User: What chemical problem does this site on acyl carrier protein pose for an antibody Fv?

Model: Its helices and loops mix exposed aromatic and aliphatic side chains with charges of both signs, so a binder must cover greasy surface without stranding polar groups. Every structure and outcome here is computed, with no experimental confirmation.

User: These are the starting sequences.

Target: MRHEWGQQPVIPVAGSRRKHGPADFTFAWRCTVDVYERVKRIIVDQLGVDEAKVTPEARFRQDLEADSLDLVELIMAFEEEFGGEISDEDAQKITSVGEAVNYLQSHMKE

Fv: VH: EVHLVESGGALVKPGGSLKLSCAASGFTISLAFNSWVRQTPDKRLEWVATIMPFGNSKYYPDSVKGQFTISRDNAKNTLYLQMSSLKSEDTAMYYCSIKGIDFKMYWGQGTSVTVSS VL: DVLMTQTPLSLPVSLGDQASISCKSSQSLLDDDDDDELEWYLQKPGQSPKLLVYKVSVLYSGVPDRFSGSGSGTDFTLKISRVEAEDLGTYYCFQAVRNNAAFGGGTKLEIK

Folding the sequences together gives this model.
């Protein structure tokens, strides 16, 4: 099942070089850090939790004390920030900050 | 306190196989970039593999692609390097390293691999 | 593949001297606004490498301010304003911006 994110083709501008090659894991690292920081900002804004609690291993319900309404609102905020839609099936699989980062990072690359 | 302990280095014959381990404590390695770096006898450093945080994307230089496989067991908090078709050029001290998305970086002490007849 | 060339290969110094180590890449590491993936490592005898500088010029935690990194594009420099005994060892530059991650060949900082 393909994701319905608002994807745009990545087309090199005339006269510009492609930024990254197959072994460019520093680009992958920067993308991961960027996604994590954006996810963390959303969580802090929506849940009002201490930024220090928003670690990659933190679970939304158990560690950040999110209720079901909070989770719906988080998913909607993620959709708005990163573009696209997260299916209900996929949303149920996103139970921790790290799982959110992993999901969002993977779908940005399509 | 973070500790990385490599093991599995040995003397092996050309064409042989070996699996290195890096056991981590004090840090959840799936949240960081995990790498293997080797140092050859002439003291040159060479990156040989990386596995991404949060997922299973893996990267290798052309020199070892198809020969080495990096993997991670999150339940054991352990990084692996499977090496096959070993050659004398693979003789080196093998280090594991982790770099967090918060820029924290850790190295193990290394494990020695010698490929000789 | 990107080649990283360090000079000198050996840098004999007296304690208190300034030291300067050059690292040149075969391709530009400057990618629009982003030259922040050039790193410097120090390996002391009998130890694993340790990060000194990342993003060209940012000192890693606990690194003394006598160290400074600079450069852009293909040319990068690590400077030590006053060499101390704890600074002796082999210095490596490292990049992972282009197709392949690569270390420089190393520069051994040693006493005259």
């Amino acid at each position: 099942m393909r994701h319905e994110w608002g994807q745009q083709p990545v087309i090199p501008v005339a006269g510009s070089r492609r930024k990254h090659g197959p072994a460019d894991f520093t680009f992958a690292w920067r993308c991961t850090v960027d996604v994590y920081e954006r996810v963390k900002r959303i969580i802090v804004d929506q849940l009002g939790v201490d930024e220090a609690k928003v670690t990659p291993e933190a679970r939304f319900r158990q560690d950040l004390e999110a209720d079901s309404l909070d989770l719906v609102e988080l998913i909607m905020a993620f959709e708005e920030e990163f573009g696209g839609e997260i299916s209900d099936e996929d949303a149920q699989k996103i139970t921790s900050v790290g799982e959110a980062v992993n999901y969002l990072q993977s779908h940005m690359k399509e | 306190e973070v500790h990385l302990v490599e093991s599995g280095g040995a003397l092996v014959k050309p064409g042989g196989s070996l699996k290195l381990s890096c056991a981590a404590s004090g840090f959840t390695i799936s949240l960081a970039f995990n790498s293997w770096v080797r140092q050859t006898p002439d003291k040159r450093l060479e990156w040989v593999a990386t596995i991404m945080p949060f997922g299973n994307s893996k990267y290798y230089p052309d020199s070892v692609k198809g020969q080495f496989t990096i993997s991670r067991d999150n339940a054991k908090n352990t990084l692996y390097l499977q090496m096959s078709s070993l050659k004398s050029e693979d003789t080196a001290m093998y280090y594991c390293s982790i770099k967090g998305i918060d820029f924290k970086m850790y190295w193990g002490q290394g494990t020695s691999v010698t490929v000789s007849s | 593949d990107v080649l990283m060339t360090q000079t000198p290969l050996s840098l004999p110094v007296s304690l208190g001297d300034q030291a300067s180590i050059s690292c040149k890449s075969s391709q530009s590491l400057l990618d629009d606004d982003d030259d922040d993936e050039l790193e410097w490592y120090l390996q002391k005898p009998g130890q694993s490498p340790k990060l000194l500088v990342y993003k060209v010029s940012v000192l890693y935690s606990g690194v003394p301010d006598r160290f400074s990194g600079s450069g852009s594009g293909t040319d990068f420099t690590l400077k030590i304003s006053r060499v101390e005994a704890e600074d002796l060892g082999t210095y490596y530059c490292f990049q992972a911006v282009r197709n392949n991650a690569a270390f420089g060949g190393g520069t051994k900082l040693e006493i005259k």

Model: Numbering is sequential along each chain. Antibody residues are marked heavy or light; the others are the target's. The reference is the best design so far, initially this one.

User: Heavy Y59, in CDR-H2, rests on P22, A23 and F25. Is heavy Y59I a good or bad idea?

Model: Neither, really. Predicted binding holds steady. Isoleucine keeps only F25, which may be the contact that matters. The reference stays.

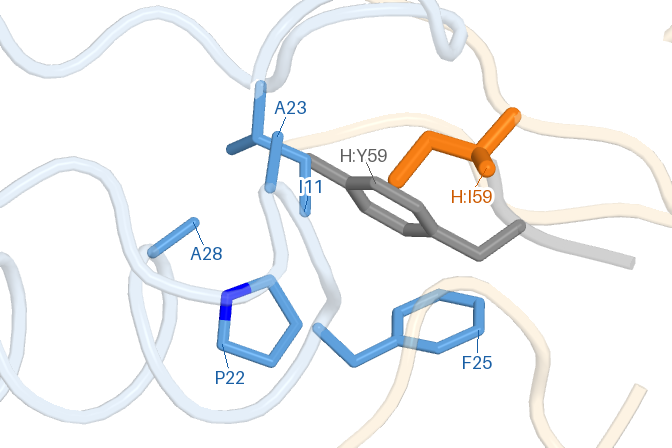
Heavy Y59I near target P22, A23 and F25, with the old side chain gray, the new orange and the target blue. These views use one predicted model apiece and draw its polar contacts as dashes; the discussion ignores those that don't recur across predictions.

User: Heavy G100, in CDR-H3, grazes W29. Can heavy G100V be regarded as beneficial?

Model: No, it is predicted to be detrimental. No reliable pose emerges; perhaps the loop needs glycine's flexibility.

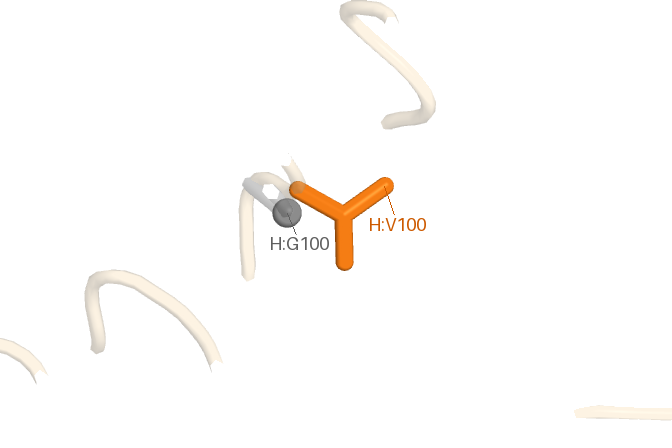
Heavy G100V, overlaid on the reference pose.

User: Neighboring heavy I101 touches V33 and Y36. Does heavy I101V bind less well than the reference?

Model: No, about as well in the model. Valine keeps both contacts, so the extra carbon seems dispensable. Isoleucine stays.

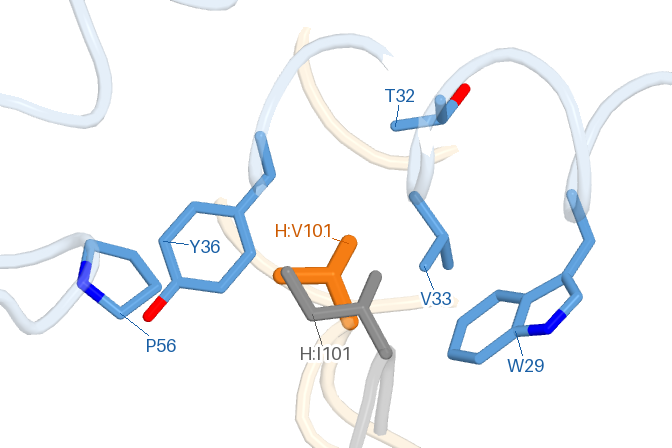
Heavy I101V near target V33 and Y36.

User: Heavy F33 and heavy F103 both lean on W29. Tell me if heavy F33Y/I101T/F103W compromises binding.

Model: Yes, predicted binding is compromised. The pose is uncertain. Added polarity or bulk may suit this hydrophobic patch poorly, but no single mutation can be blamed.

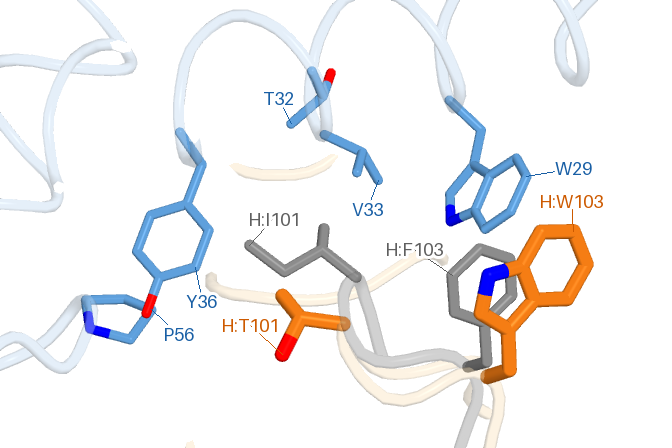
Heavy I101T/F103W, overlaid on the reference pose near target W29, V33 and Y36.

User: Back to heavy Y59, over P22, A23 and F25: is heavy Y59E a good idea?

Model: A bad one; predicted binding drops. The model finds no dependable placement. Since isoleucine is tolerated, F25 probably needs a nonpolar neighbor, and nearby D24 might repel glutamate.

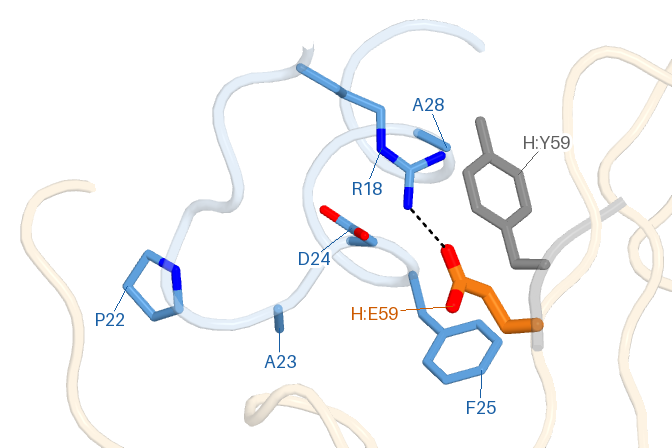
Heavy Y59E near target A23, D24 and F25.

User: Can heavy F33D, replacing a CDR-H1 ring against W29, be considered beneficial?

Model: No, the prediction is unfavorable. The pose is unresolved, but trading aromatic packing for a charge beside tryptophan is plausibly costly.

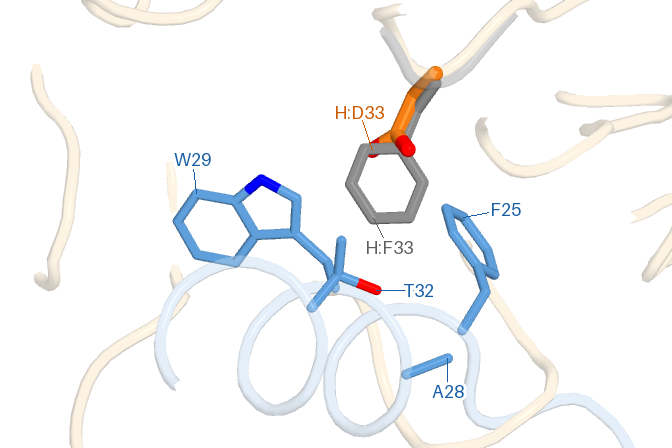
Heavy F33D, overlaid on the reference pose near target F25 and W29.

User: Light D31 touches K19, while heavy F33 and heavy F103 meet W29. Does heavy F33Y/F103W with light D31G bind less well?

Model: Yes, less well by prediction, and without a trustworthy pose. Both designs sharing these aromatic swaps fare worse, suggesting crowding around W29, though the swaps are never isolated.

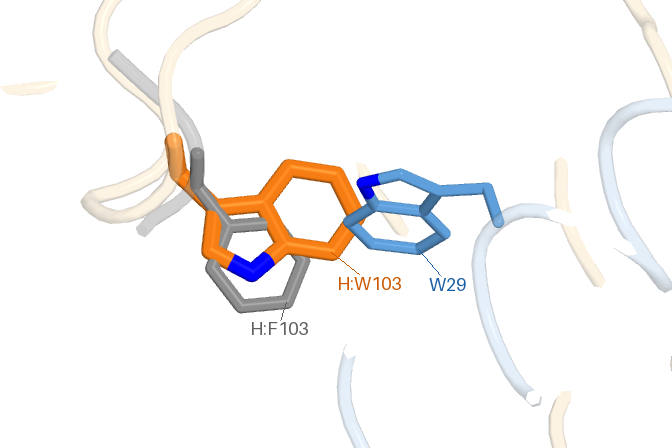
Heavy F103W, overlaid on the reference pose beside target W29.

User: Light D32 forms a salt bridge with K19, light R98 hydrogen-bonds to K19's backbone, and light N99 skims G21, A23 and D24. Tell me if light D32Q/R98D/N99F compromises binding.

Model: No, predicted binding is intact, with no real gain. The pose shifts: glutamine meets R18, aspartate brushes D24, and phenylalanine covers A23, D24 and F25. New packing may offset the lost polar bonds. The reference stays.

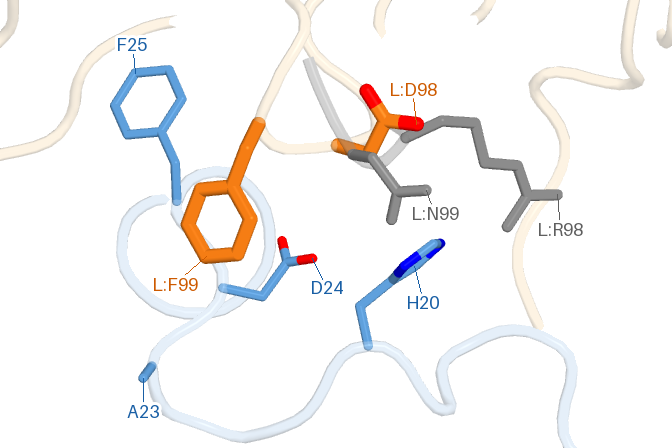
Light R98D/N99F near target A23, D24 and F25, with the old binder overlaid on the new pose.

User: Light R98G removes that CDR-L3 arginine bonded to K19's backbone. Good idea or bad?

Model: Good idea; predicted affinity rises sharply. The glycine backbone hydrogen-bonds with the backbones of F25 and T26, and light N99 also bonds to F25's backbone. Heavy I101 gains target V101, and heavy F103 gains V33. Losing the side chain probably lets the loop settle close enough for main-chain pairing. This becomes the reference.

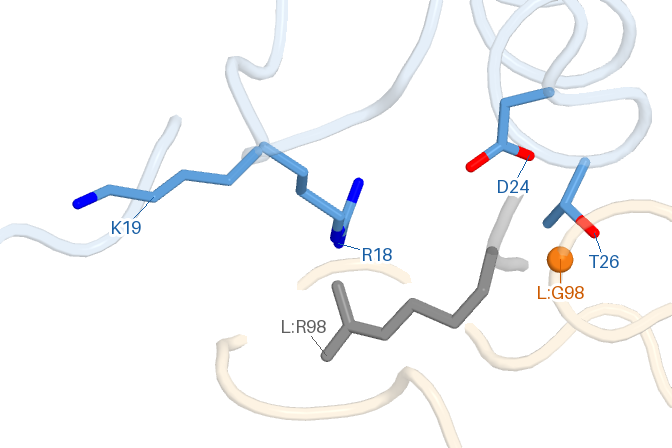
Light R98G near target K19, D24 and T26.

User: Heavy F103 now touches W29 and V33. Can heavy F103H be regarded as beneficial?

Model: No, it is inconsequential in the model. Histidine loses V33 but keeps W29, so a compact ring may suffice. Phenylalanine stays.

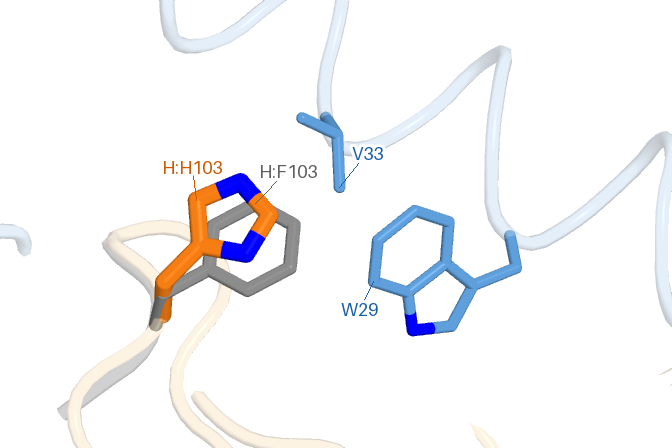
Heavy F103H near target W29 and V33.

User: Heavy L31, in CDR-H1, sits against P56 and E57. Does heavy L31F bind less well?

Model: No, it is predicted to bind better. The ring keeps both contacts and reaches G98, likely covering more of the surface where loop meets helix. This is the new reference.

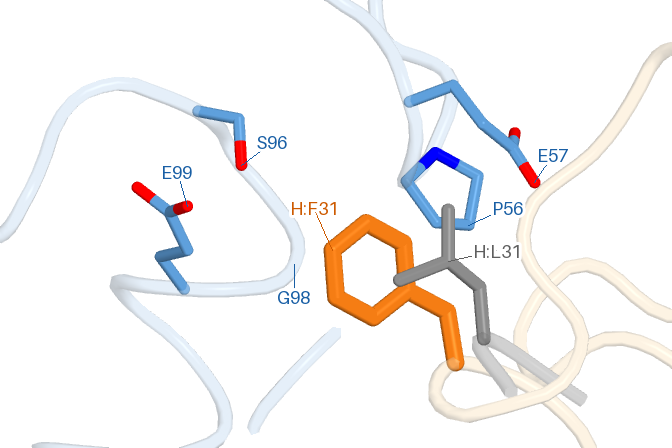
Heavy L31F near target P56, E57 and G98.

User: Heavy I101 now lies against Y36, P56 and V101. Tell me if heavy I101F compromises binding.

Model: Yes, computed binding suffers. The ring adds T32, and other contacts appear, but heavy F54 loses V101 and N102. The extra bulk may displace neighboring packing.

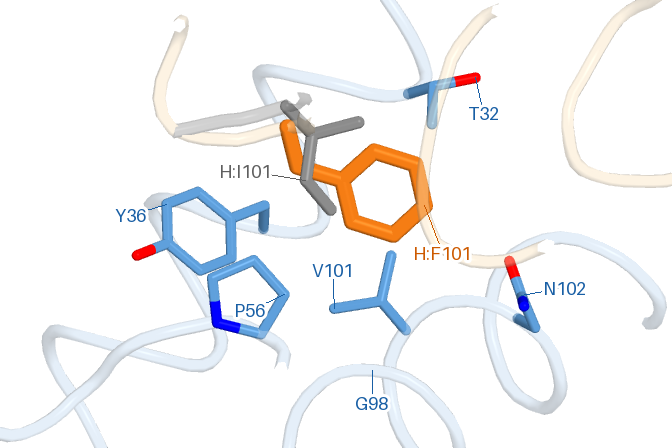
Heavy I101F near target T32, Y36, P56 and V101.

User: Heavy T28 has a backbone hydrogen bond to E57. Is heavy T28Y a good idea?

Model: No, predicted binding falls. Tyrosine only grazes E57, and light N99 loses its bond to F25. Those losses apparently outweigh new light-chain bonds to R30 and T26.

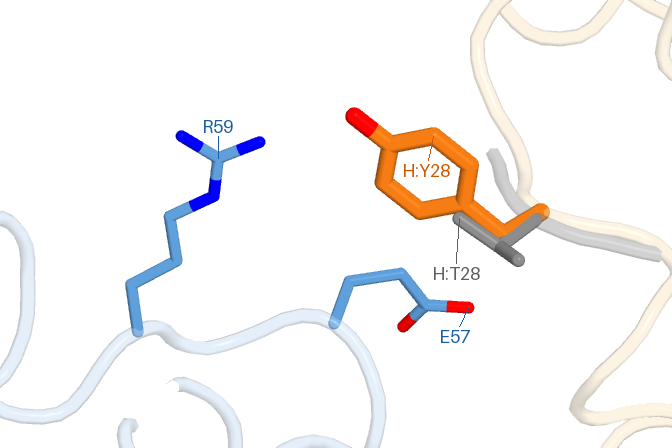
Heavy T28Y near target E57 and R59.

User: Heavy F54 contacts T32, G98, V101 and N102; light D31 now has no stable partner; light A96 touches F25. Can heavy F54A with light D31E/A96I be called beneficial?

Model: Yes, it is predicted to be beneficial. Alanine keeps only N102, glutamate reaches K19 and hydrogen-bonds to H20, and isoleucine spans F25, T26 and W29. Heavy S30 gains a backbone bond to N102, while heavy F103 loses W29. Longer light-chain side chains may fill gaps as the smaller heavy residue lets its neighbors settle, but the credit cannot be divided. All three enter the reference.

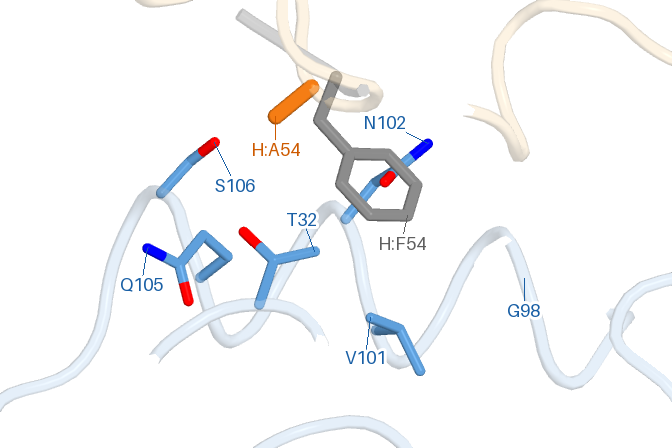
Heavy F54A near target T32, V101 and N102.

User: Heavy I101 still meets Y36, P56 and V101, light S28 brushes K19, and light E37 skims W29 and R30. Does heavy I101R with light S28P/E37D bind less well?

Model: Yes, less well in the prediction. Arginine hydrogen-bonds to N102, Q105 and T32's backbone but loses P56, and proline has no lasting contact. Aspartate pairs with R30, while light D34 loses that salt bridge and light E31 loses K19. Burying arginine may cost more than its bonds repay, although any of the three could be responsible.

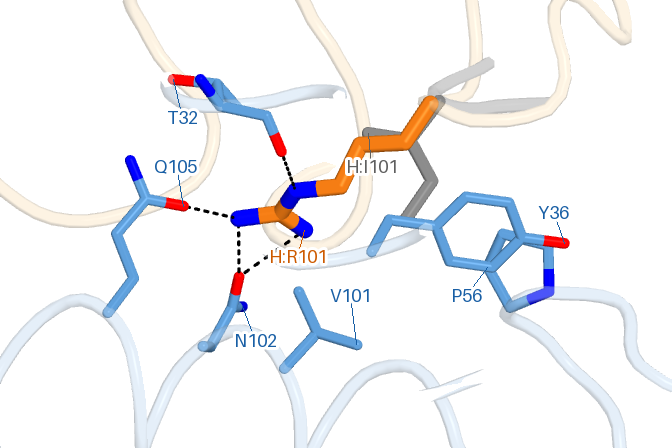
Heavy I101R near target T32, Y36, N102 and Q105.

User: Which design is best overall, and what does this target want?

Model: The best carries heavy L31F/F54A and light D31E/A96I/R98G. It has a confidently modelled interface and is predicted to bind far better than the start.

Final sequence: VH: EVHLVESGGALVKPGGSLKLSCAASGFTISFAFNSWVRQTPDKRLEWVATIMPAGNSKYYPDSVKGQFTISRDNAKNTLYLQMSSLKSEDTAMYYCSIKGIDFKMYWGQGTSVTVSS VL: DVLMTQTPLSLPVSLGDQASISCKSSQSLLEDDDDDELEWYLQKPGQSPKLLVYKVSVLYSGVPDRFSGSGSGTDFTLKISRVEAEDLGTYYCFQIVGNNAAFGGGTKLEIK

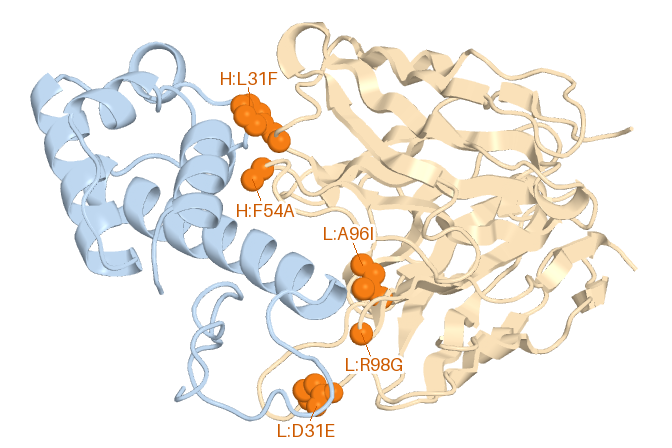
The final complex, with the target pale blue, the binder pale orange and the mutated side chains as orange spheres.

The predictions most clearly favor glycine at light 98, pairing its backbone with F25 and T26. They favor nonpolar cover for F25, supplied by heavy W47, heavy Y59 and light I96, and phenylalanine at heavy 33 against W29 and at heavy 31 over P56 to E99. Heavy 101 suits a modest branched hydrophobe by Y36, and heavy 103 a compact ring. At the rim, light E31 and light D34 provide acidic partners for H20 and R30. Heavy A54, light E31 and light I96 are supported only as a set.

The predictions disfavor acids at heavy 33 and 59, valine at heavy 100, and large rings at heavy 28 and 101. Extra contacts help little when they appear to disturb those already in place.